# Tuning an antibody Fv against a UspA domain-containing protein

Target, a UspA domain-containing protein from Ridgeia piscesae: MTELHTSVVLLSVDSSQQSHYAVDYYLHNLHRPGNTIVISHCVELPENVHRRDALMSPAILLEAWREEENESKVLESKIVSLLLENGIPLSDISTRIERGLKPGRVIVDVIDDVRAELVIMGSRGLGTLRRTILGSVSDYVLHHSNVPVLVVHRPTK

Starting Fv, with VH and VL each numbered sequentially: VH: EVQLVESGGGLVQPDGSLRLSCAVSGYKISNILWWNWIRQAPGKGLEWVASVNLFGVPAYNPSVKGRITISRDDSKNTFYLQMNSLRAEDTAVYYCARFDLDENGEYYYVWGQGTLVTVSS VL: DIQLTQSPSSLSASVGDRVTITCRASQSLIYSGRNYLNWYQQKPGKAPKLLIYAASTLQSGVPSRFSGSGSGTDFTLTISSLQPEDFATYYCQQFYVYPLTFGQGTKVEIK

Folding the sequences together gives this model.
């Protein structure tokens, strides 16, 4: 009997509490042994830096990207450690740190590239105003993904 | 392994047009931070021609602005340099070069082999 | 526009000699504590090779006989003990602001 590959799951992450909650939700409620996990993160510049400064100076662009990539490596390390602590073998974990102006488009491109079968993400990210229920990134992914997307809402009291 | 292969060079008449291509393999150009075209006239030094960043924002050497357009096509993983109204002084070897940061945040460059453009007099 | 002036334009030296090449910028190249100046080596018929970035940081795989120093507007490339393979033309380049500019080059010939 041929053993089937179970699922390729894309975890779309940032440093927000909503993202951490979504990862925790997946681990405790959805994860099955044999799933392959792709940790996806989009590196983006602060809005005011990449527009004005990219036109003026390559040095400014490079230093801003250097800082954001360093922070992304810290985030990646933390999420990988969390998955390992929850019994997921390193052989089932991969990472995709991508650059982009439009995080939703980046995530959709990664979904296609890694042939993900399920996407897990938080309802809001770091840049989302607290008064919105669904961030622009998760909204974009929901509308443009060809695979199931689970948007995890962090419960309120 | 990342490779850059320029093509599209050759002999062209004054006031003619030519499109150079830089095909990238082993890496997605959507992830490249900063893309450059640099040229070198025979026996002369290096001259920056144009750049495009990951936002698609170009910058041009004033000496070529209005005659040259840099662009990218992510679906073909290729950068382009459209050159119009060519002059004798545009005769040069044209290099494409990626400038990027590695996984440790250190700088590195990858250059293509160059393609010769000759504008006949 | 930032002009870069290299000195000398050419030189002849023997194997084992210490060689220095200078690059002077018309404006400071410092941003956020880093100097945005590169040094390249180019051999005939080849693409340029990055030797030094940020004025003084040696690119991986480049021999330790190469070093860069200086800050602001005045920069130096040093080859501590010239080797036969160091016959080439050397360029400084600023990438602080557009338009990007190169020095005119320094041709190093082995006696």
């Amino acid at each position: 009997m041929t053993e089937l590959h179970t699922s390729v799951v894309l975890l779309s992450v940032d440093s927000s509490q909503q993202s951490h909650y979504a990862v925790d939700y997946y681990l405790h409620n959805l994860h099955r042994p044999g799933n392959t996990i792709v940790i996806s993160h989009c590196v983006e510049l602060p809005e005011n830096v990449h527009r004005r400064d990219a036109l003026m100076s390559p040095a400014i662009l490079l230093e801003a990207w250097r800082e954001e990539e360093n922070e992304s490596k810290v985030l990646e390390s933390k999420i990988v450690s969390l998955l390992l602590e929850n019994g997921i073998p390193l052989s089932d974990i991969s990472t995709r740190i991508e650059r982009g102006l439009k995080p939703g488009r980046v995530i959709v491109d990664v979904i296609d590239d890694v042939r993900a079968e399920l996407v897990i993400m938080g309802s809001r990210g770091l840049g989302t105003l607290r008064r919105t229920i669904l961030g622009s990134v998760s909204d974009y992914v929901l509308h443009h993904s060809n695979v199931p997307v689970l948007v995890v809402h962090r419960p309120t009291k | 392994e990342v490779q850059l292969v320029e093509s599209g060079g050759g002999l062209v008449q004054p006031d003619g047009s030519l499109r150079l291509s830089c095909a990238v393999s082993g890496y997605k150009i959507s992830n490249i931070l900063w893309w450059n075209w640099i040229r070198q006239a025979p026996g002369k030094g290096l001259e920056w021609v144009a750049s495009v960043n990951l936002f698609g924002v170009p910058a041009y050497n004033p000496s070529v602005k209005g005659r040259i357009t840099i662009s990218r096509d992510d679906s073909k993983n290729t950068f382009y340099l459209q050159m119009n109204s060519l002059r004798a002084e545009d005769t040069a070897v044209y290099y494409c070069a990626r400038f990027d940061l590695d996984e440790n945040g250190e700088y590195y460059y990858v250059w293509g082999q160059g393609t010769l453009v000759t504008v006949s007099s | 526009d930032i002009q870069l002036t290299q000195s000398p334009s050419s030189l002849s030296a023997s194997v084992g000699d210490r060689v220095t090449i200078t690059c002077r910028a018309s404006q400071s190249l410092i941003y956020s504590g880093r100097n945005y100046l590169n040094w390249y080596q180019q051999k005939p018929g080849k693409a340029p090779k990055l030797l030094i970035y940020a004025a003084s940081t040696l690119q991986s795989g480049v021999p330790s006989r190469f070093s860069g120093s200086g800050s602001g507007t005045d920069f130096t490339l040093t080859i501590s003990s010239l080797q036969p393979e160091d016959f080439a033309t050397y360029y400084c380049q600023q990438f602080y602001v557009y338009p990007l500019t190169f020095g005119q080059g320094t041709k190093v010939e082995i006696k």

All structures here are computed, and each mutation's effect is inferred from a model's rating of the interface, not measured.

## CDR-H1, CDR-H3 and the VL loops

What happens when VH N31Q and VH G105L are made together?

Prediction: Affinity increases. In CDR-H1, the longer glutamine hydrogen-bonds to target E98, which asparagine only grazed. In CDR-H3, leucine keeps glycine's backbone hydrogen bond to target R66 and adds packing against the target's helical E69, N70 and K73. Either could explain the gain, and this mutant becomes the best design so far.

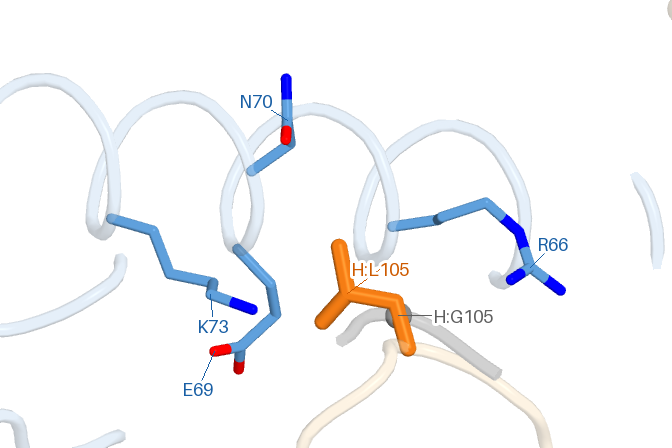
VH G105L beside target R66, E69, N70 and K73, with the old side chain gray, the new one orange and target residues blue. The close-ups each come from a single predicted structure, whose polar contacts are dashed; the text follows the consensus of the predictions, so the two can differ.

How do VL Y96F and V97L fare in CDR-L3?

Prediction: Affinity is about unchanged, and neither mutation is kept. Both positions still contact target S57. VL F96 also still packs on target A59, though their backbone hydrogen bond is lost. The tyrosine hydroxyl seems dispensable.

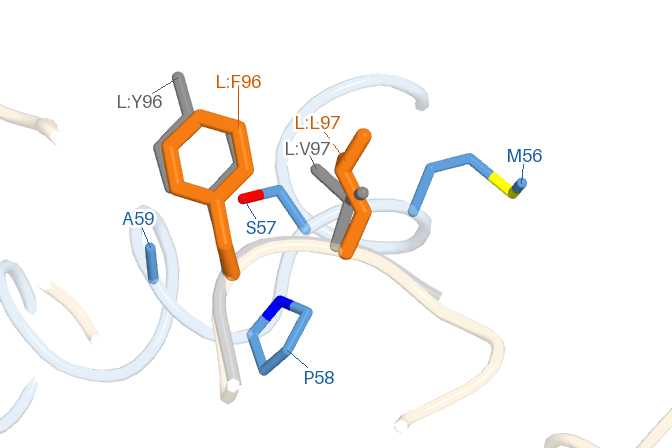
VL Y96F and V97L with target M56, S57, P58 and A59.

What about VH Q31D with VL Y36M?

Prediction: Affinity decreases, so both are dropped. Aspartate loses the hydrogen bond to target E98, plausibly because it is shorter and shares that residue's charge. In CDR-L1, methionine gives up tyrosine's hydrogen bond to target E63 and packs only on target A59. The two effects cannot be separated.

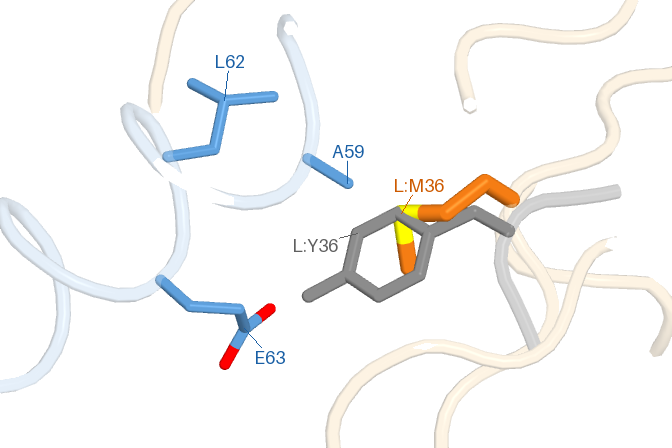
VL Y36M with target A59, L62 and E63.

What does VL R34T do alone?

Prediction: There is no clear change in affinity, and arginine stays. Threonine loses this CDR-L1 position's salt bridge to target E63, but also removes a positive charge near target R66. The two effects may cancel.

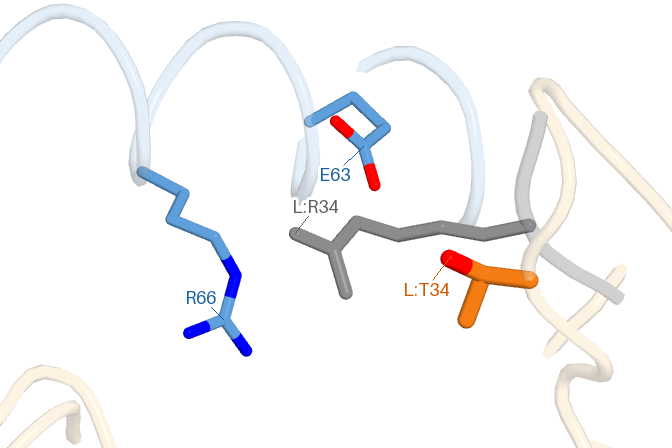
VL R34T with target E63 and R66.

## Around target W65 and R99

What follows from combining VH I32V, L54I and L105G with VL Y96D?

Prediction: Affinity holds level, and the set is not adopted. In CDR-H2, VH I54 adds packing on target R99, which VH position 32 only brushes before and after. Glycine surrenders the packing on target E69, N70 and K73, while VL D96 keeps its bond to target S57 but leaves target A59. Gains and losses may offset each other.

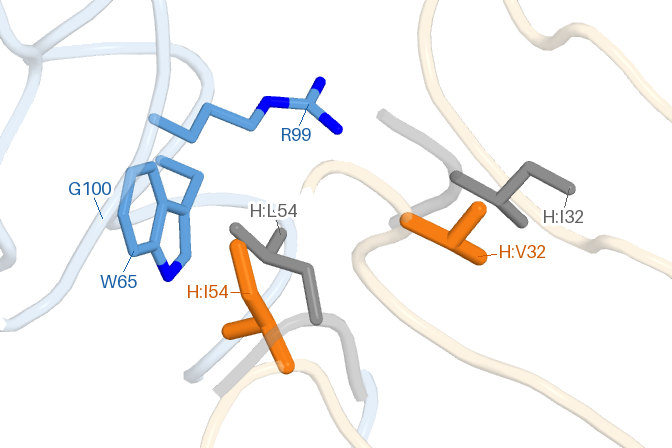
VH L54I and I32V with target W65, R99 and G100.

And VH L54I by itself?

Prediction: Affinity increases, making this the best design so far. Leucine packed on target W65, whereas isoleucine, branched nearer the backbone, meets both W65 and R99. CDR-H1 also gains contacts: VH Q31 hydrogen-bonds to the backbone of target R99, and VH K28 forms a salt bridge with target D113. The new shape may seat both loops better.

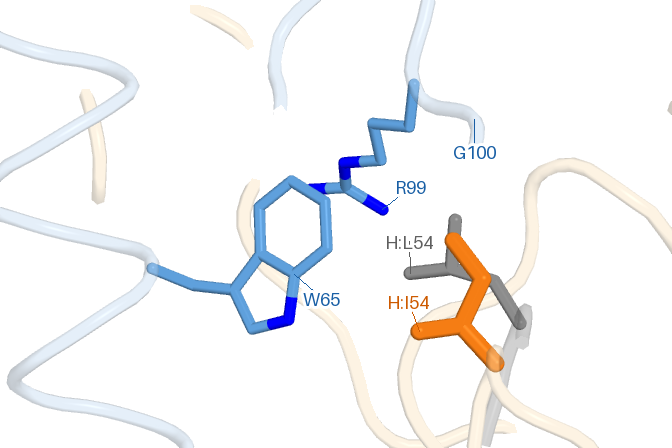
VH L54I with target W65, R99 and G100.

How does the Fv respond to VH F99L, D100S and L105I plus VL F95L?

Prediction: The mutant's affinity decreases, and it is discarded. Serine loses CDR-H3's salt bridge to target R99. VH I105 leaves the target helix and only skims R99, and VL L95 loses phenylalanine's packing on target L62. VH position 99 has no steady contact either way. No single loss is isolated as the cause.

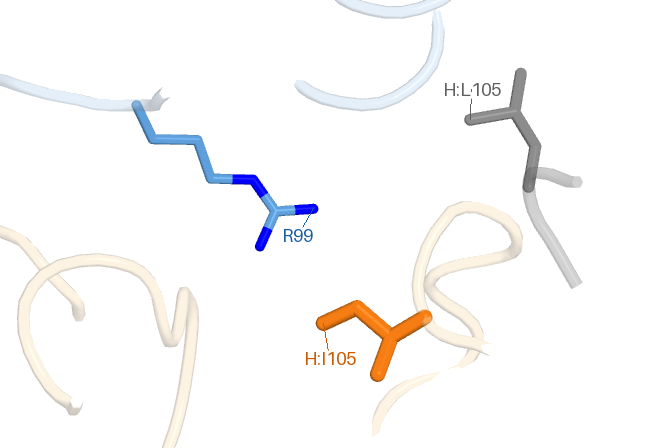
VH L105I with target R99, the old binder laid onto the new pose.

## Around target P58, L62 and E63

What is the effect of VL F95V alone?

Prediction: Affinity barely moves, and phenylalanine is retained. The smaller valine loses target L62, but VH W34 picks up that contact, perhaps compensating. Shrinking this CDR-L3 side chain therefore seems an unlikely sole cause of the previous decrease.

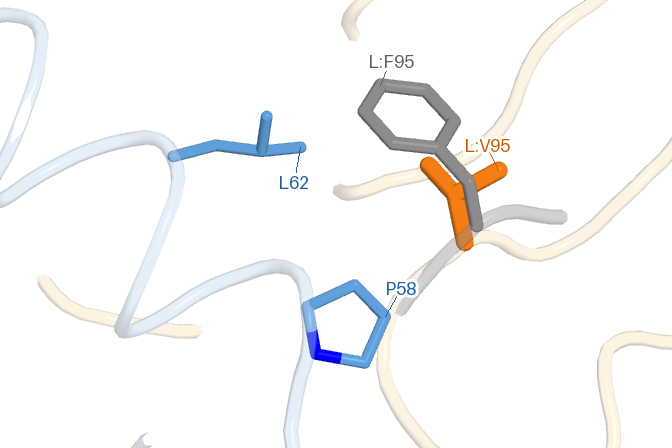
VL F95V with target P58 and L62.

What comes of VH Y27F and F99M with VL R34E and Y36P?

Prediction: Affinity stays much the same, so none is carried forward. VL E34 swaps partners, pairing with target R66 while sitting near the like-charged target E63. Proline loses the hydrogen bond to E63 but still packs on target A59. VH M99 gains target L62, and VH F27 loses a marginal contact with target R99. With opposite charges side by side, either charge at VL position 34 apparently meets both attraction and repulsion.

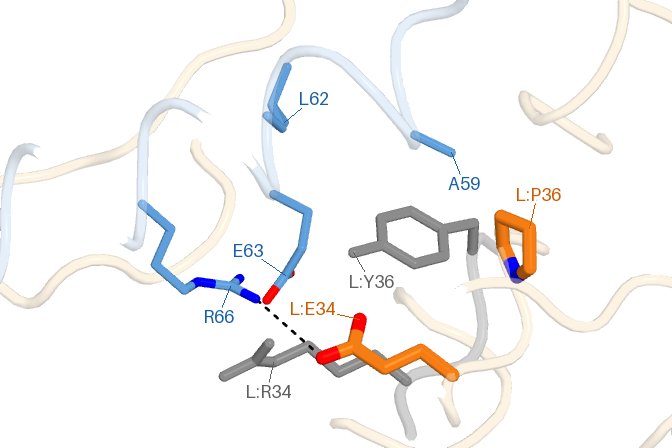
VL R34E and Y36P with target A59, L62, E63 and R66.

What if VH W34L, V57S and Y107F accompany VL Y96N?

Prediction: Affinity increases, and all four enter the best design so far. VH L34 packs on target L61 as well as P58, and VH F107 packs on target L62, which tyrosine only grazed. VL N96 keeps the bond to target S57 and adds a backbone hydrogen bond with target A59. VH S57 comes just within reach of target L55. A closer fit to this nonpolar patch may explain the gain, though no mutation is tested separately.

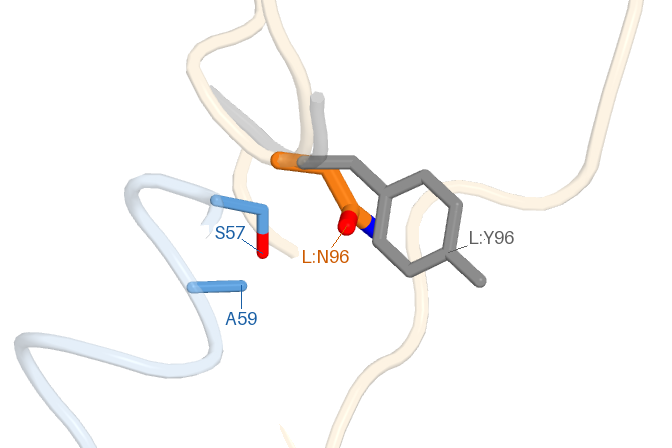
VL Y96N with target S57 and A59.

What does VL Y36K do?

Prediction: Affinity is essentially unaltered, and tyrosine remains. Lysine still packs on target A59 and E63, replacing the hydrogen bond to E63 with a salt bridge. One polar contact seems about as good as the other.

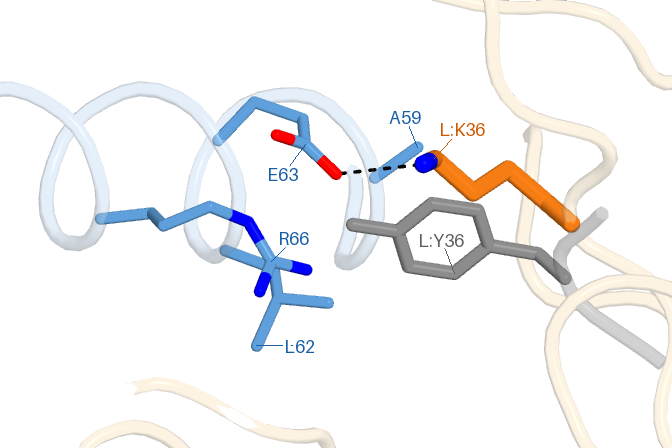
VL Y36K with target A59, L62, E63 and R66.

## CDR-H3 and the surrounding loops

What happens when VH D100S joins VL Y36K?

Prediction: Affinity decreases, and the pair is rejected. Lysine again pairs with target E63, now also lying near the positive target R66. Serine loses the salt bridge to target R99, and VH Q31 and L33 each lose a contact with that arginine. Since VL Y36K alone is neutral, VH D100S is the likely cause.

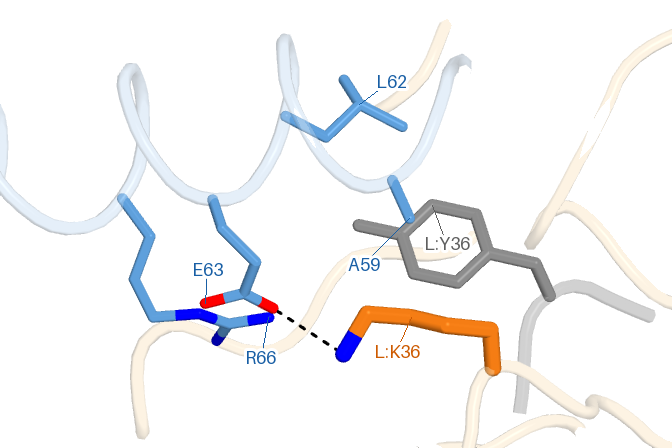
VL Y36K with target A59, L62, E63 and R66.

How do VH L105E and VL Y31W fare?

Prediction: A large decrease in affinity rules this mutant out. Glutamate keeps the backbone bond to target R66 and much of leucine's packing, but puts a negative charge beside target E69. In CDR-L1, the bulkier tryptophan holds target I60 but loses A59 and E63. Repulsion, poorer fit or both could be responsible.

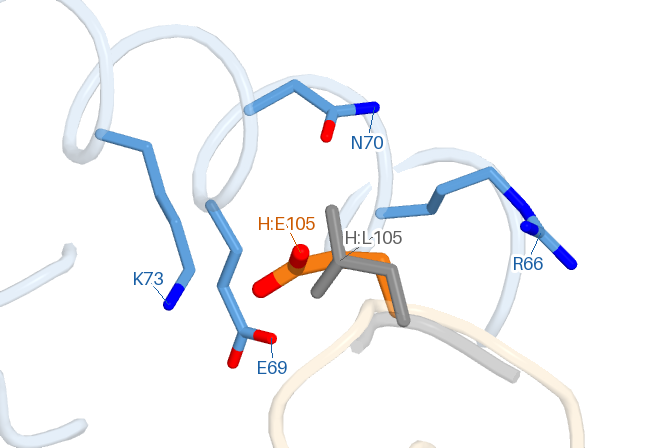
VH L105E with target R66, E69, N70 and K73.

What about VH L33F, S57N and L105I with VL Y36K?

Prediction: Affinity decreases sharply, and the mutations are set aside. VH F33 keeps target W65 but trades R99 for L62, while neighbouring VH L34 loses target P58 and L61. VH N57 packs on target L55, VL K36 pairs with target E63, and VH I105 retains most of its helix contacts. The larger ring may displace CDR-H1, but the contacts do not fully explain so large a drop.

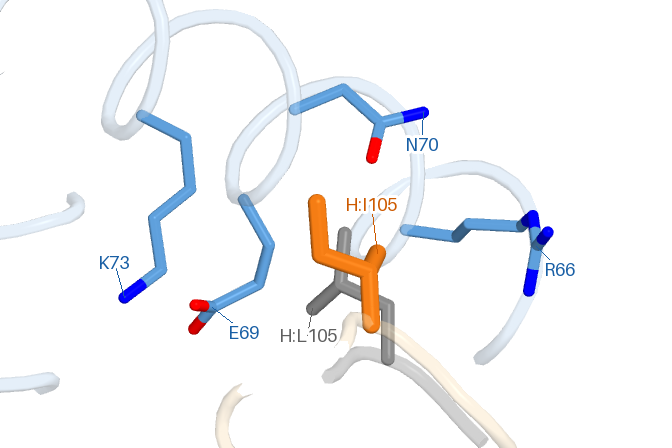
VH L105I with target R66, E69, N70 and K73.

What results from VH Y27V and N104K with VL N96D and Y98W?

Prediction: Affinity decreases, and none is retained. VH V27 and K104 lose faint contacts with target R99 and K73, respectively, while VL D96 keeps both backbone bonds. In CDR-L3, tryptophan hydrogen-bonds to the backbone of target M56 and holds P58, but stops packing on L55 and S57. VH L34 again loses target P58 and L61, so weaker nonpolar packing is a possible cause.

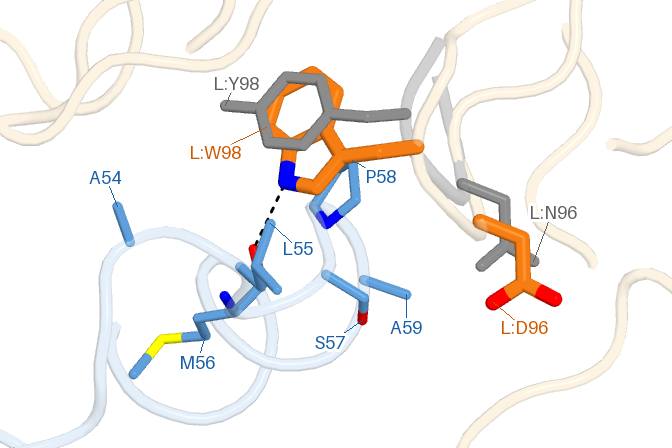
VL Y98W and N96D with target L55, M56, S57, P58 and A59.

## What this target wants

The best design overall carries VH N31Q, W34L, L54I, V57S, G105L and Y107F with VL Y96N. Its predicted affinity is far above the starting Fv's, and its modelled interface is moderately confident.

Final Fv: VH: EVQLVESGGGLVQPDGSLRLSCAVSGYKISQILLWNWIRQAPGKGLEWVASVNIFGSPAYNPSVKGRITISRDDSKNTFYLQMNSLRAEDTAVYYCARFDLDENLEFYYVWGQGTLVTVSS VL: DIQLTQSPSSLSASVGDRVTITCRASQSLIYSGRNYLNWYQQKPGKAPKLLIYAASTLQSGVPSRFSGSGSGTDFTLTISSLQPEDFATYYCQQFNVYPLTFGQGTKVEIK

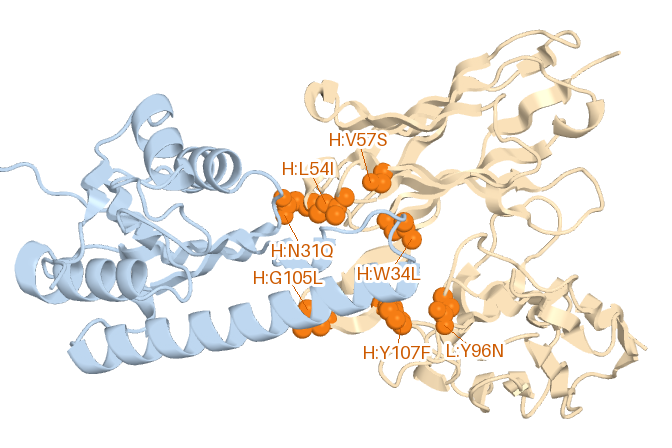
The whole final complex, with the target pale blue, the binder pale orange and side chains that differ from the start as orange spheres.

Around target R99, the predictions favor an acid at VH 100, isoleucine at VH 54 and glutamine at VH 31. Along the target's P58 to K73 stretch, they favor nonpolar side chains: leucine at VH 33, 34 and 105, and phenylalanine at VH 107. Tyrosines at VL 31 and 98 cover target A59, I60 and the L55 loop. The isoleucine and the acid have the clearest support, since the rest rely on combined mutations.

VL 34, 36 and 95 appear tolerant, as does VL 96, which binds through its backbone. The predictions argue against removing the charge at VH 100. More tentatively, they disfavor acids at VH 31 or 105, isoleucine at VH 105, and larger rings at VH 33, VL 31 or VL 98.